We start with a nanobody modelled against a cyclase/dehydrase from Actinomycetes. Every structure and binding effect described here is computed, and none is measured.

Target sequence: MADRTESSIDIAAAPGSVLDVIADFEAYPQWAAEMKRATILSEDGDGWADEVEFQLDAGVIKDTYTLRYDWDVDEDGTGVVSWHLVQASMLKALDGSYALVAAGGGTRVTYKLLVDVKVPMLGMLKRKAEKAIVDTALKELKKRVEG

Starting nanobody: QVQLVESGGGLVQAGGSLRLSCAASGNLSRVLAMGWYRQTPGSQRELVATIDYDYGRFAGNTNYVDSVKGRFTISGDNAKNTVYLQMSSLKPEDTAVYYCNLLRLLSASALLAFYWGQGTQVTVSS

Structure prediction before any mutation:
């Protein structure tokens, strides 16, 4: 975890509202670019998504990957949602987490990410790519939650 | 939706120079970098050089693998969305198919896409 790229954003909504958006995988195509479909494949004993399959469509680039989620969250929506890669065609690793804390009447979301791809990359470009992913993800989440 | 067209390869004597060009078109939103890779038969594609691309333009940050530092220069032309690889002091071991590459962020959940040109052959004779 020491090598994960991270960023934070403040969202003007209660943590439970933010968590609801994160957990509503089947709605992801409505707000996550190039996401064609997100399908919950299994649930844990508490009814949270366990494995989720994502289908991407960026024209000539079409990919499917599966993540496994761990939900360490409280009833008010604070806590940590984390995931790791189960299966993908273009990725070696996709380890990430959202940490949600109440802040100033809203929620501070911290996104930590490690991504490895099969194409060789210099470490500086890899870190730039991870930063771009986390920053974009946080902005898209904020936009979706705040409407 | 991204298209990359390379040109400029060919046969050159050791110690010579070549300039490769790669024009990018199509959906260039959220492009993070462009670059050059090369490949010999039976090997994986090897990174050669990258140039950062931010907010629709080349950003000036460049990176090179050690084997080409001082001999190769990557640069970009914002008006043409074209990346160049100026190769000098060429050696027989630089012989390869050179591929233009573009790295694009797809979405928050979708991560990264690598786009490739068709490749251009560079042959360096002794």
């Amino acid at each position: 975890m020491a090598d994960r790229t991270e960023s934070s954003i403040d969202i003007a909504a209660a943590p439970g509202s933010v968590l609801d958006v994160i957990a509503d995988f089947e709605a992801y195509p409505q707000w996550a670019a190039e996401m064609k479909r997100a399908t919950i494949l299994s649930e844990d004993g508490d009814g949270w998504a366990d494995e989720v399959e994502f289908q991407l469509d960026a024209g000539v680039i079409k990919d499917t990957y599966t993540l496994r989620y761990d939900w360490d969250v409280d009833e008010d929506g604070t806590g940590v949602v984390s995931w790791h890669l189960v299966q993908a065609s273009m990725l070696k690793a996709l380890d990430g987490s959202y940490a949600l804390v109440a802040a100033g009447g809203g929620t501070r979301v911290t996104y930590k990410l490690l991504v490895d791809v099969k194409v060789p990359m210099l470490g500086m470009l890899k870190r730039k790519a991870e930063k771009a992913i986390v920053d974009t993800a946080l902005k898209e989440l904020k936009k979706r939650v705040e409407g | 939706q991204v298209q990359l067209v390379e040109s400029g390869g060919g046969l050159v004597q050791a110690g010579g120079s070549l300039r490769l060009s790669c024009a990018a078109s199509g959906n260039l939103s959220r492009v993070l970098a462009m670059g050059w890779y090369r490949q010999t038969p039976g090997s994986q594609r090897e990174l050669v050089a990258t140039i950062d691309y931010d907010y629709g333009r080349f950003a000036g940050n460049t990176n090179y693998v050690d084997s080409v530092k001082g001999r190769f220069t990557i640069s970009g032309d914002n008006a043409k969305n074209t990346v160049y690889l100026q190769m000098s002091s060429l050696k027989p071991e630089d012989t390869a198919v050179y591929y233009c590459n573009l790295l694009r962020l797809l979405s928050a959940s979708a991560l990264l896409a690598f786009y490739w040109g068709q490749g251009t052959q560079v042959t360096v004779s002794s």

Residues are numbered sequentially along each chain, not by an antibody scheme. The binder's long CDR3 loop lies across a largely hydrophobic target surface that includes Leu56, Ile61, Leu91 and Ile133. CDR1 meets the target helix carrying Leu125 and Lys128, while framework residues rest against the target loop from Val119 to Leu122. Salt bridges join binder Arg30 and Arg104 to target Glu34, and binder Asp52 and Asp54 to target Lys128.

Each candidate makes substitutions in the binder and is compared with the parent sequence, the best design up to that point.

## Candidate 1

What is the expected binding outcome of Arg104 to Asn with Leu111 to Ile, both in CDR3?

Result: Probably diminished binding. Neutral Asn104 gives up the salt bridge to target Glu34, and Ile111 moves from target Leu91 to Leu56 and Tyr65. Binder Ser109 also loses its backbone hydrogen bond to target Tyr65. Either substitution could be responsible, and neither is kept.

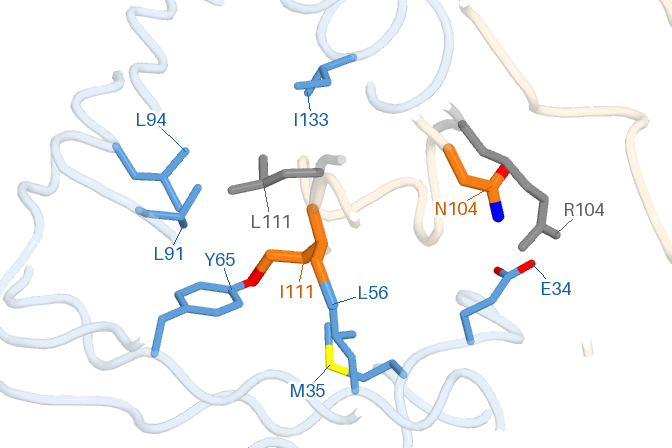
Arg104 to Asn and Leu111 to Ile near target Glu34, Leu56, Tyr65 and Leu91, with old side chains gray, new ones orange and target residues blue. Only one of the repeated predictions is pictured each time, with dashes for its possible hydrogen bonds; the discussion ignores those that don't recur across predictions.

## Candidate 2

Are Leu112 to Ile and Phe114 to Val, in CDR3, likely to make the binder stickier?

Result: No, likely far less sticky. Ile112 still touches target Ala129 and Ile133. But where Phe114 spans target Val117, Val119 and Met121, the smaller valine reaches only Val119. That lost hydrophobic cover is a plausible cause, and the parent stays.

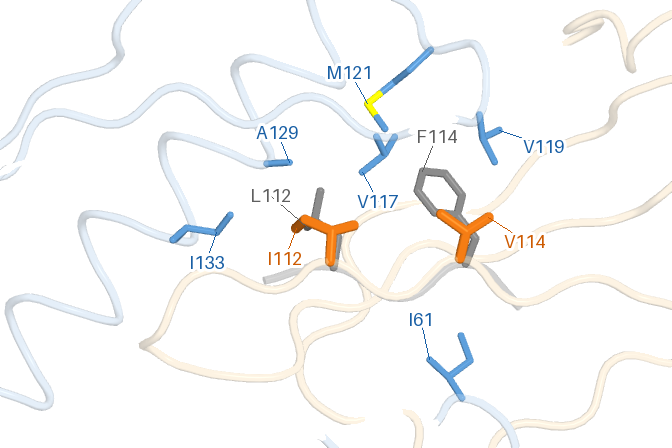
Leu112 to Ile and Phe114 to Val beside target Val117, Val119, Met121, Ala129 and Ile133.

## Candidate 3

Do Arg30 to Lys in CDR1 and Asp52 to Trp in CDR2 reduce binding?

Result: No, they are predicted to increase it. Lys30 only grazes target Glu34, and position 52 loses its salt bridge to target Lys128. In exchange, Trp52 lies across target Met124, Leu125 and Lys128, and binder Tyr53 gains a backbone hydrogen bond to that lysine. Burying nonpolar surface seems to outweigh the lost charge pairs, although the substitutions are not tested separately. Both enter the parent sequence.

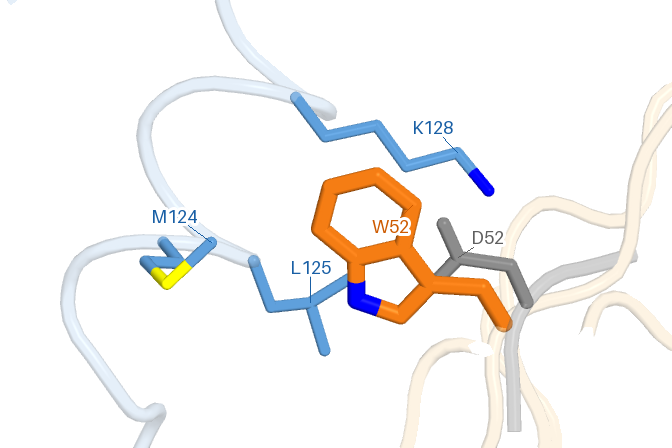
Asp52 to Trp against target Met124, Leu125 and Lys128.

## Candidate 4

Does the variant with Trp52 to Asp and Phe114 to His improve binding?

Result: No, a large predicted regression. Asp52 recovers the salt bridge to target Lys128 but leaves Met124 and Leu125. The more polar His114 keeps target Val119 and Met121 but misses Val117. Both sites lose hydrophobic contact, and the candidate is dropped.

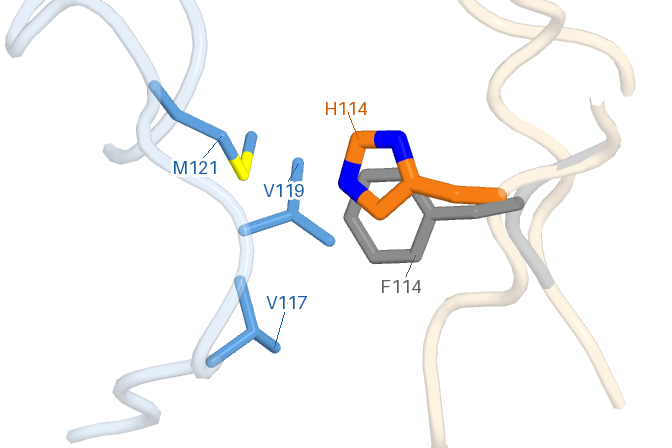
Phe114 to His beside target Val117, Val119 and Met121.

## Candidate 5

Are Trp52 to Asp and Phe114 to Asp harmful or helpful to the complex?

Result: Very harmful, by prediction. The binder cannot be placed reliably, so there are no new contacts to read. A carboxylate is costly to bury, and would presumably suit target Val117, Val119 and Met121 poorly. The parent keeps both rings.

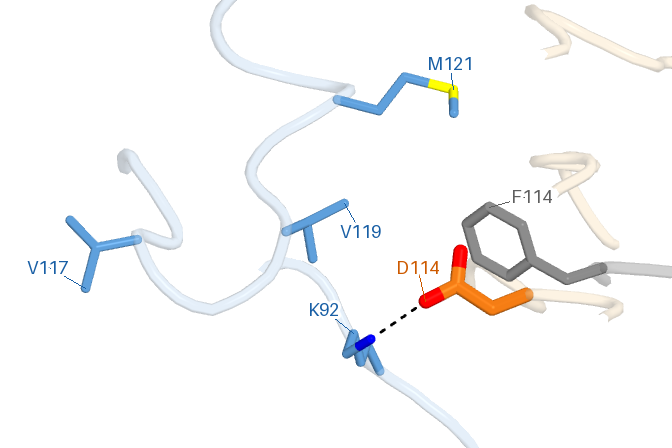
Phe114 to Asp with target Lys92, Val117, Val119 and Met121.

## Candidate 6

How should Leu32 to Ile in CDR1 and Tyr115 to His in CDR3 compare with the parent sequence?

Result: Binding is likely much impaired. Ile32 retains the backbone hydrogen bond to target Lys128 and touches Ala129, but no longer nestles against Lys128 or Ala132. His115 keeps target Ile61 and loses Val60. These modest losses may add up, and neither substitution is retained.

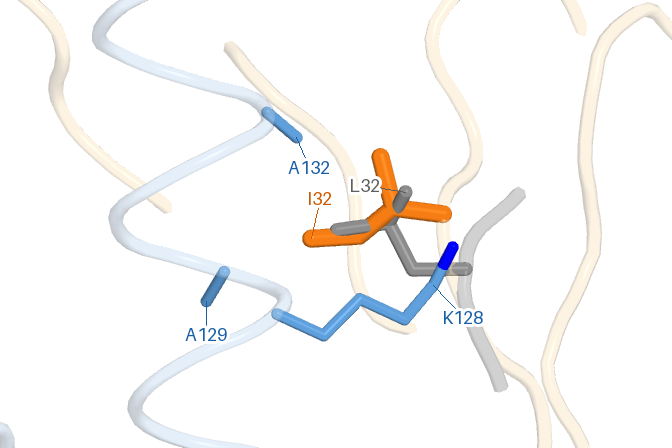
Leu32 to Ile beside target Lys128, Ala129 and Ala132.

## Candidate 7

What binding outcome do we expect from Ser107 to Leu with Leu111 to Phe, in CDR3?

Result: Probably greatly diminished binding. Leu107 has no hydroxyl, and the hydrogen bond to the backbone of target Ala33 disappears. Phe111 keeps target Leu91 but trades Leu94 and Ile133 for Leu56 and Tyr65. Added bulk apparently cannot replace a close fit, so the parent stands.

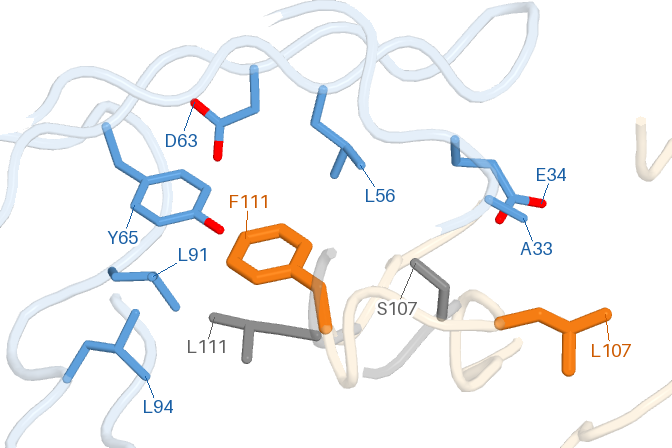
Ser107 to Leu and Leu111 to Phe among target Ala33, Glu34, Leu56, Tyr65, Leu91 and Leu94.

## Candidate 8

Are Leu105 to Met and Ser109 to Phe, in CDR3, likely to make the binder stickier?

Result: Yes, likely stickier. Met105 touches the same target residues as leucine: Ala132, Ile133 and Thr136. Phe109 preserves the backbone hydrogen bond to target Tyr65 and adds a ring among Tyr28, Ala32, Met35, Phe54 and Leu56. Filling this hydrophobic pocket may explain the gain, which comes even as binder Arg104 loses its salt bridge, but Met105 could contribute too. Both are carried forward.

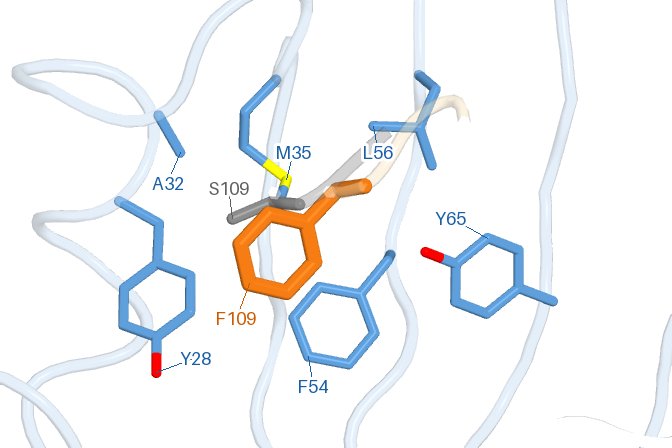
Ser109 to Phe among target Tyr28, Ala32, Met35, Phe54, Leu56 and Tyr65.

## Candidate 9

Do Thr50 to Tyr in CDR2 and Phe114 to Val reduce binding?

Result: Yes, the predicted reduction is large. Tyr50 reaches target Met124 and Leu125, where threonine makes little contact, but binder Trp52 loses Met124, perhaps through crowding. Val114 has no lasting hold on the target, again suggesting that valine is too short here. The parent is unchanged.

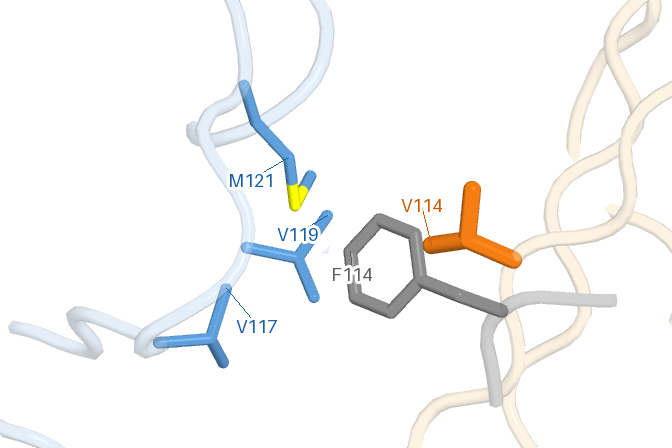
Phe114 to Val near target Val117, Val119 and Met121.

## Candidate 10

Does the variant with Ala33 to Phe in CDR1 and Leu111 to Ser improve binding?

Result: No, a major regression is predicted. Phe33 adds target Met121, but binder Trp52 and Leu103 lose contact with target Met124 and Leu125, respectively. Ser111 touches target Leu56 and hydrogen-bonds to Asp63 while abandoning Leu91, Leu94 and Ile133, probably a poor exchange. We discard both.

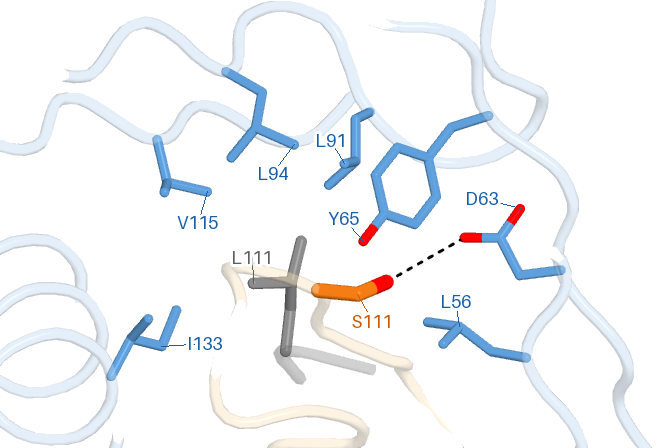
Leu111 to Ser among target Leu56, Asp63, Leu91, Leu94 and Ile133.

## Candidate 11

Are Trp52 to Asp and Phe109 to Ser harmful or helpful?

Result: Strongly harmful in the modelled complex. Salt bridges return, from binder Asp52 to target Lys128 and from binder Arg104 to target Glu34. Yet Ser109 vacates the pocket, keeping only its backbone hydrogen bond. With Lys30 and Met105 still present, this suggests that the two rings, taken together, account for much of the earlier gains. They stay.

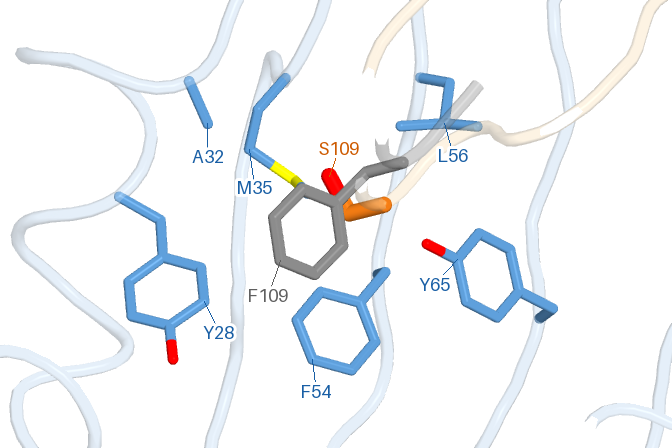
Phe109 to Ser beside target Tyr28, Ala32, Met35, Phe54, Leu56 and Tyr65.

## Candidate 12

How should Leu32 to Tyr with Trp52 to Lys compare with the parent sequence?

Result: Binding is likely severely impaired. No dependable binding arrangement emerges, so any explanation is tentative. Lys52 could repel target Lys128, and Tyr32 may be too bulky beside Ala129. Neither is adopted.

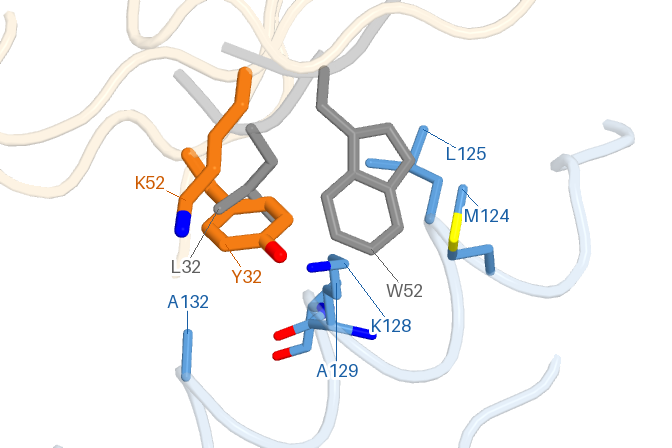
Leu32 to Tyr and Trp52 to Lys with target Met124, Leu125, Lys128, Ala129 and Ala132.

## Candidate 13

What is the expected outcome of Leu32 to Met with Trp52 to Gln?

Result: Probably diminished binding. Met32 still touches target Lys128 and Ala129 but loses the backbone hydrogen bond. Gln52 hydrogen-bonds to target Lys128 and leaves Met124 and Leu125. A polar link again seems a weak replacement for the broad ring, and the parent remains.

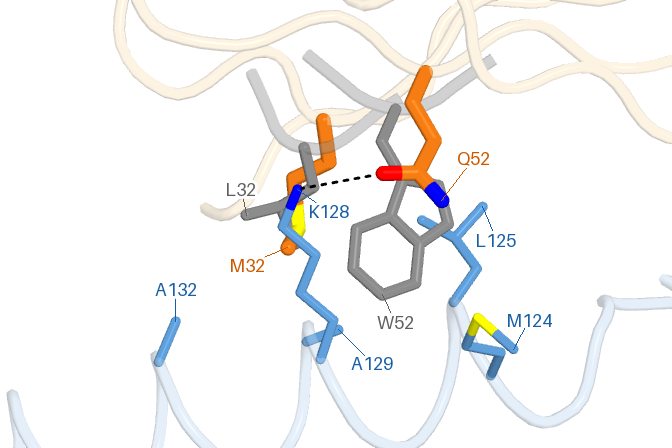
Leu32 to Met and Trp52 to Gln beside target Met124, Leu125, Lys128 and Ala129.

## Candidate 14

Are Tyr53 to Asn in CDR2 and Ala108 to Val in CDR3 likely to make the binder stickier?

Result: No, likely much less sticky. In the parent, Tyr53 makes a backbone hydrogen bond to target Lys128, and Ala108 sits against target Thr136 and Ala137. Valine might crowd that helix, but the new complex is too uncertain for contacts to explain the loss. We keep the parent.

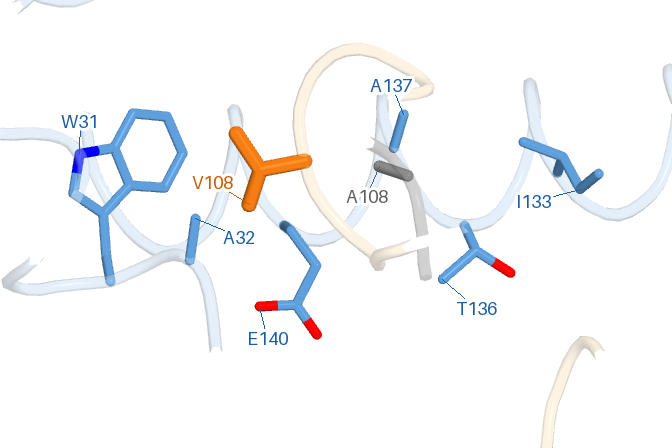
Ala108 to Val near target Trp31, Ile133, Thr136, Ala137 and Glu140.

## Candidate 15

Do Asp54 to Tyr in CDR2 and Tyr115 to Arg reduce binding?

Result: Yes, sharply, according to the prediction. Tyr54 forfeits the salt bridge to target Lys128 and finds no stable partner. Arg115 leaves target Ile61 and merely brushes Val60. The binder shifts on the target, perhaps because both footholds go at once. Both substitutions are dropped.

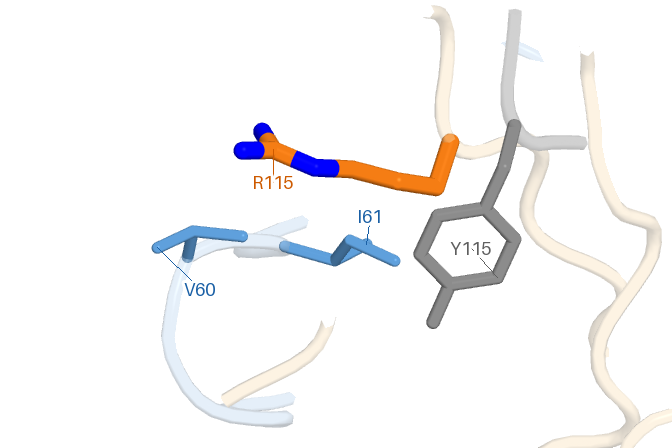
Tyr115 to Arg beside target Val60 and Ile61.

## Candidate 16

Does the variant with Trp52 to Tyr and Ala108 to Phe improve binding?

Result: No, a large computed regression. Tyr52 touches the same target residues as tryptophan. Phe108 gains target Tyr28, Trp31 and Ala32 but leaves Thr136, while binder Leu32 loses its hold on target Lys128. The added ring may strain the fit, though these contacts do not settle the cause. The parent stands.

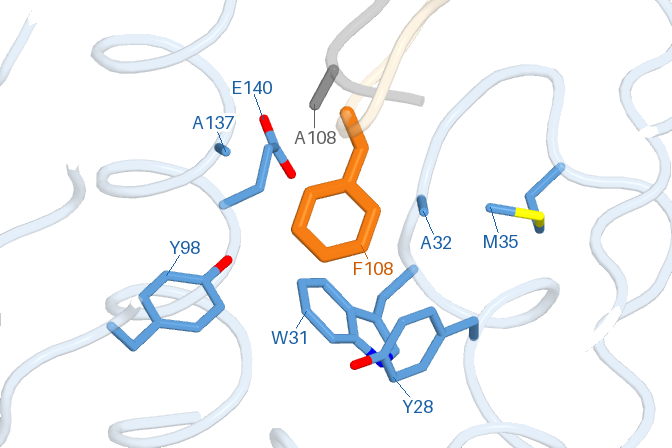
Ala108 to Phe among target Tyr28, Trp31, Ala32 and Ala137.

## Candidate 17

Are Leu32 to Tyr and Ser107 to Ile harmful or helpful?

Result: Predicted to be very harmful. The binder's position cannot be modelled with confidence. Tyr32 might crowd target Lys128 and Ala129, and Ile107 lacks the hydroxyl that can bond to the backbone of target Ala33. These remain conjectures, and neither substitution is kept.

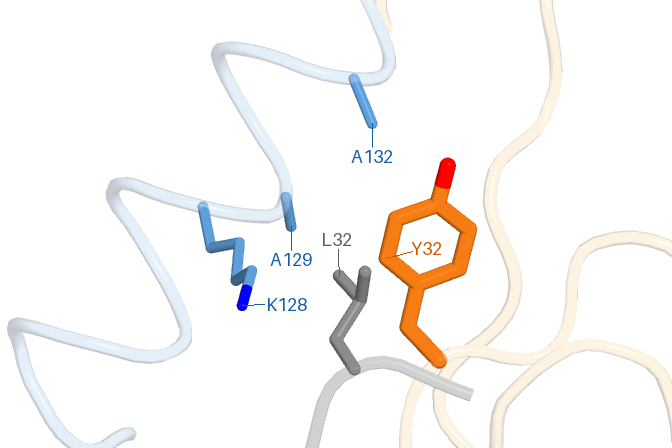
Leu32 to Tyr with target Lys128, Ala129 and Ala132.

## Candidate 18

How should Ser107 to Phe with Leu111 to Ile compare with the parent sequence?

Result: Binding is likely greatly impaired. Phe107 touches target Ala32 but loses the hydrogen bond to Ala33. Ile111 trades target Leu91, Leu94 and Ile133 for Leu56 and Tyr65, and the binder settles in a different position. The loop seems sensitive to side-chain shape, and the parent is retained.

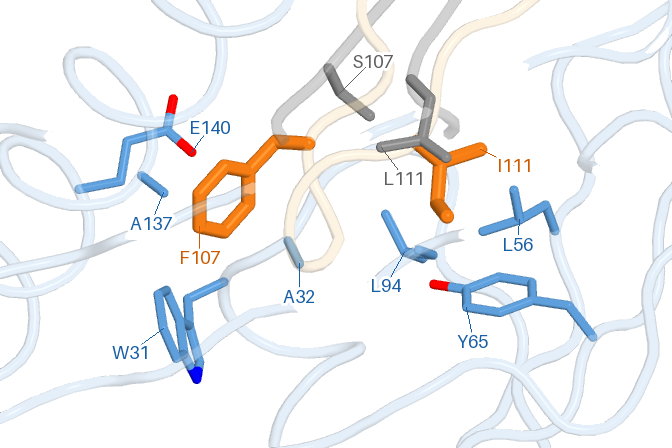
Ser107 to Phe and Leu111 to Ile near target Ala32, Leu56, Tyr65 and Leu94.

## What this target wants

The best design is candidate 8, carrying Arg30 to Lys, Asp52 to Trp, Leu105 to Met and Ser109 to Phe. Its interface is confidently modelled, and its predicted binding is far better than that of the starting nanobody.

Final sequence: QVQLVESGGGLVQAGGSLRLSCAASGNLSKVLAMGWYRQTPGSQRELVATIWYDYGRFAGNTNYVDSVKGRFTISGDNAKNTVYLQMSSLKPEDTAVYYCNLLRMLSAFALLAFYWGQGTQVTVSS

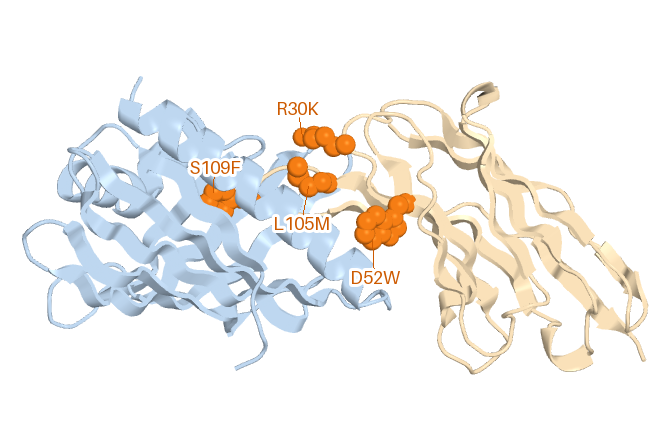
The whole final complex, with the target pale blue, the binder pale orange and side chains that differ from the start as orange spheres.

Substitutions come in pairs throughout, so each position's preference is an inference. The predictions favor large aromatics at three binder sites: Trp52 across target Met124, Leu125 and Lys128; Phe109 in the pocket lined by target Tyr28, Met35, Phe54 and Leu56; and Phe114 over target Val117, Val119 and Met121. Around these, they favor binder Leu32 against target Ala129, Leu111 against Leu91, Leu94 and Ile133, and Tyr115 against Ile61. The polar links to preserve are binder Ser107 to the backbone of target Ala33 and binder Asp54 to target Lys128, whereas salt bridges to target Glu34 appear dispensable.

The predictions argue against smaller or polar replacements for the aromatic anchors, even when a salt bridge is gained, and against extra bulk at binder positions 32, 33, 107 and 108. This target appears to reward hydrophobic side chains where it has room for them, with small residues where the fit is already close.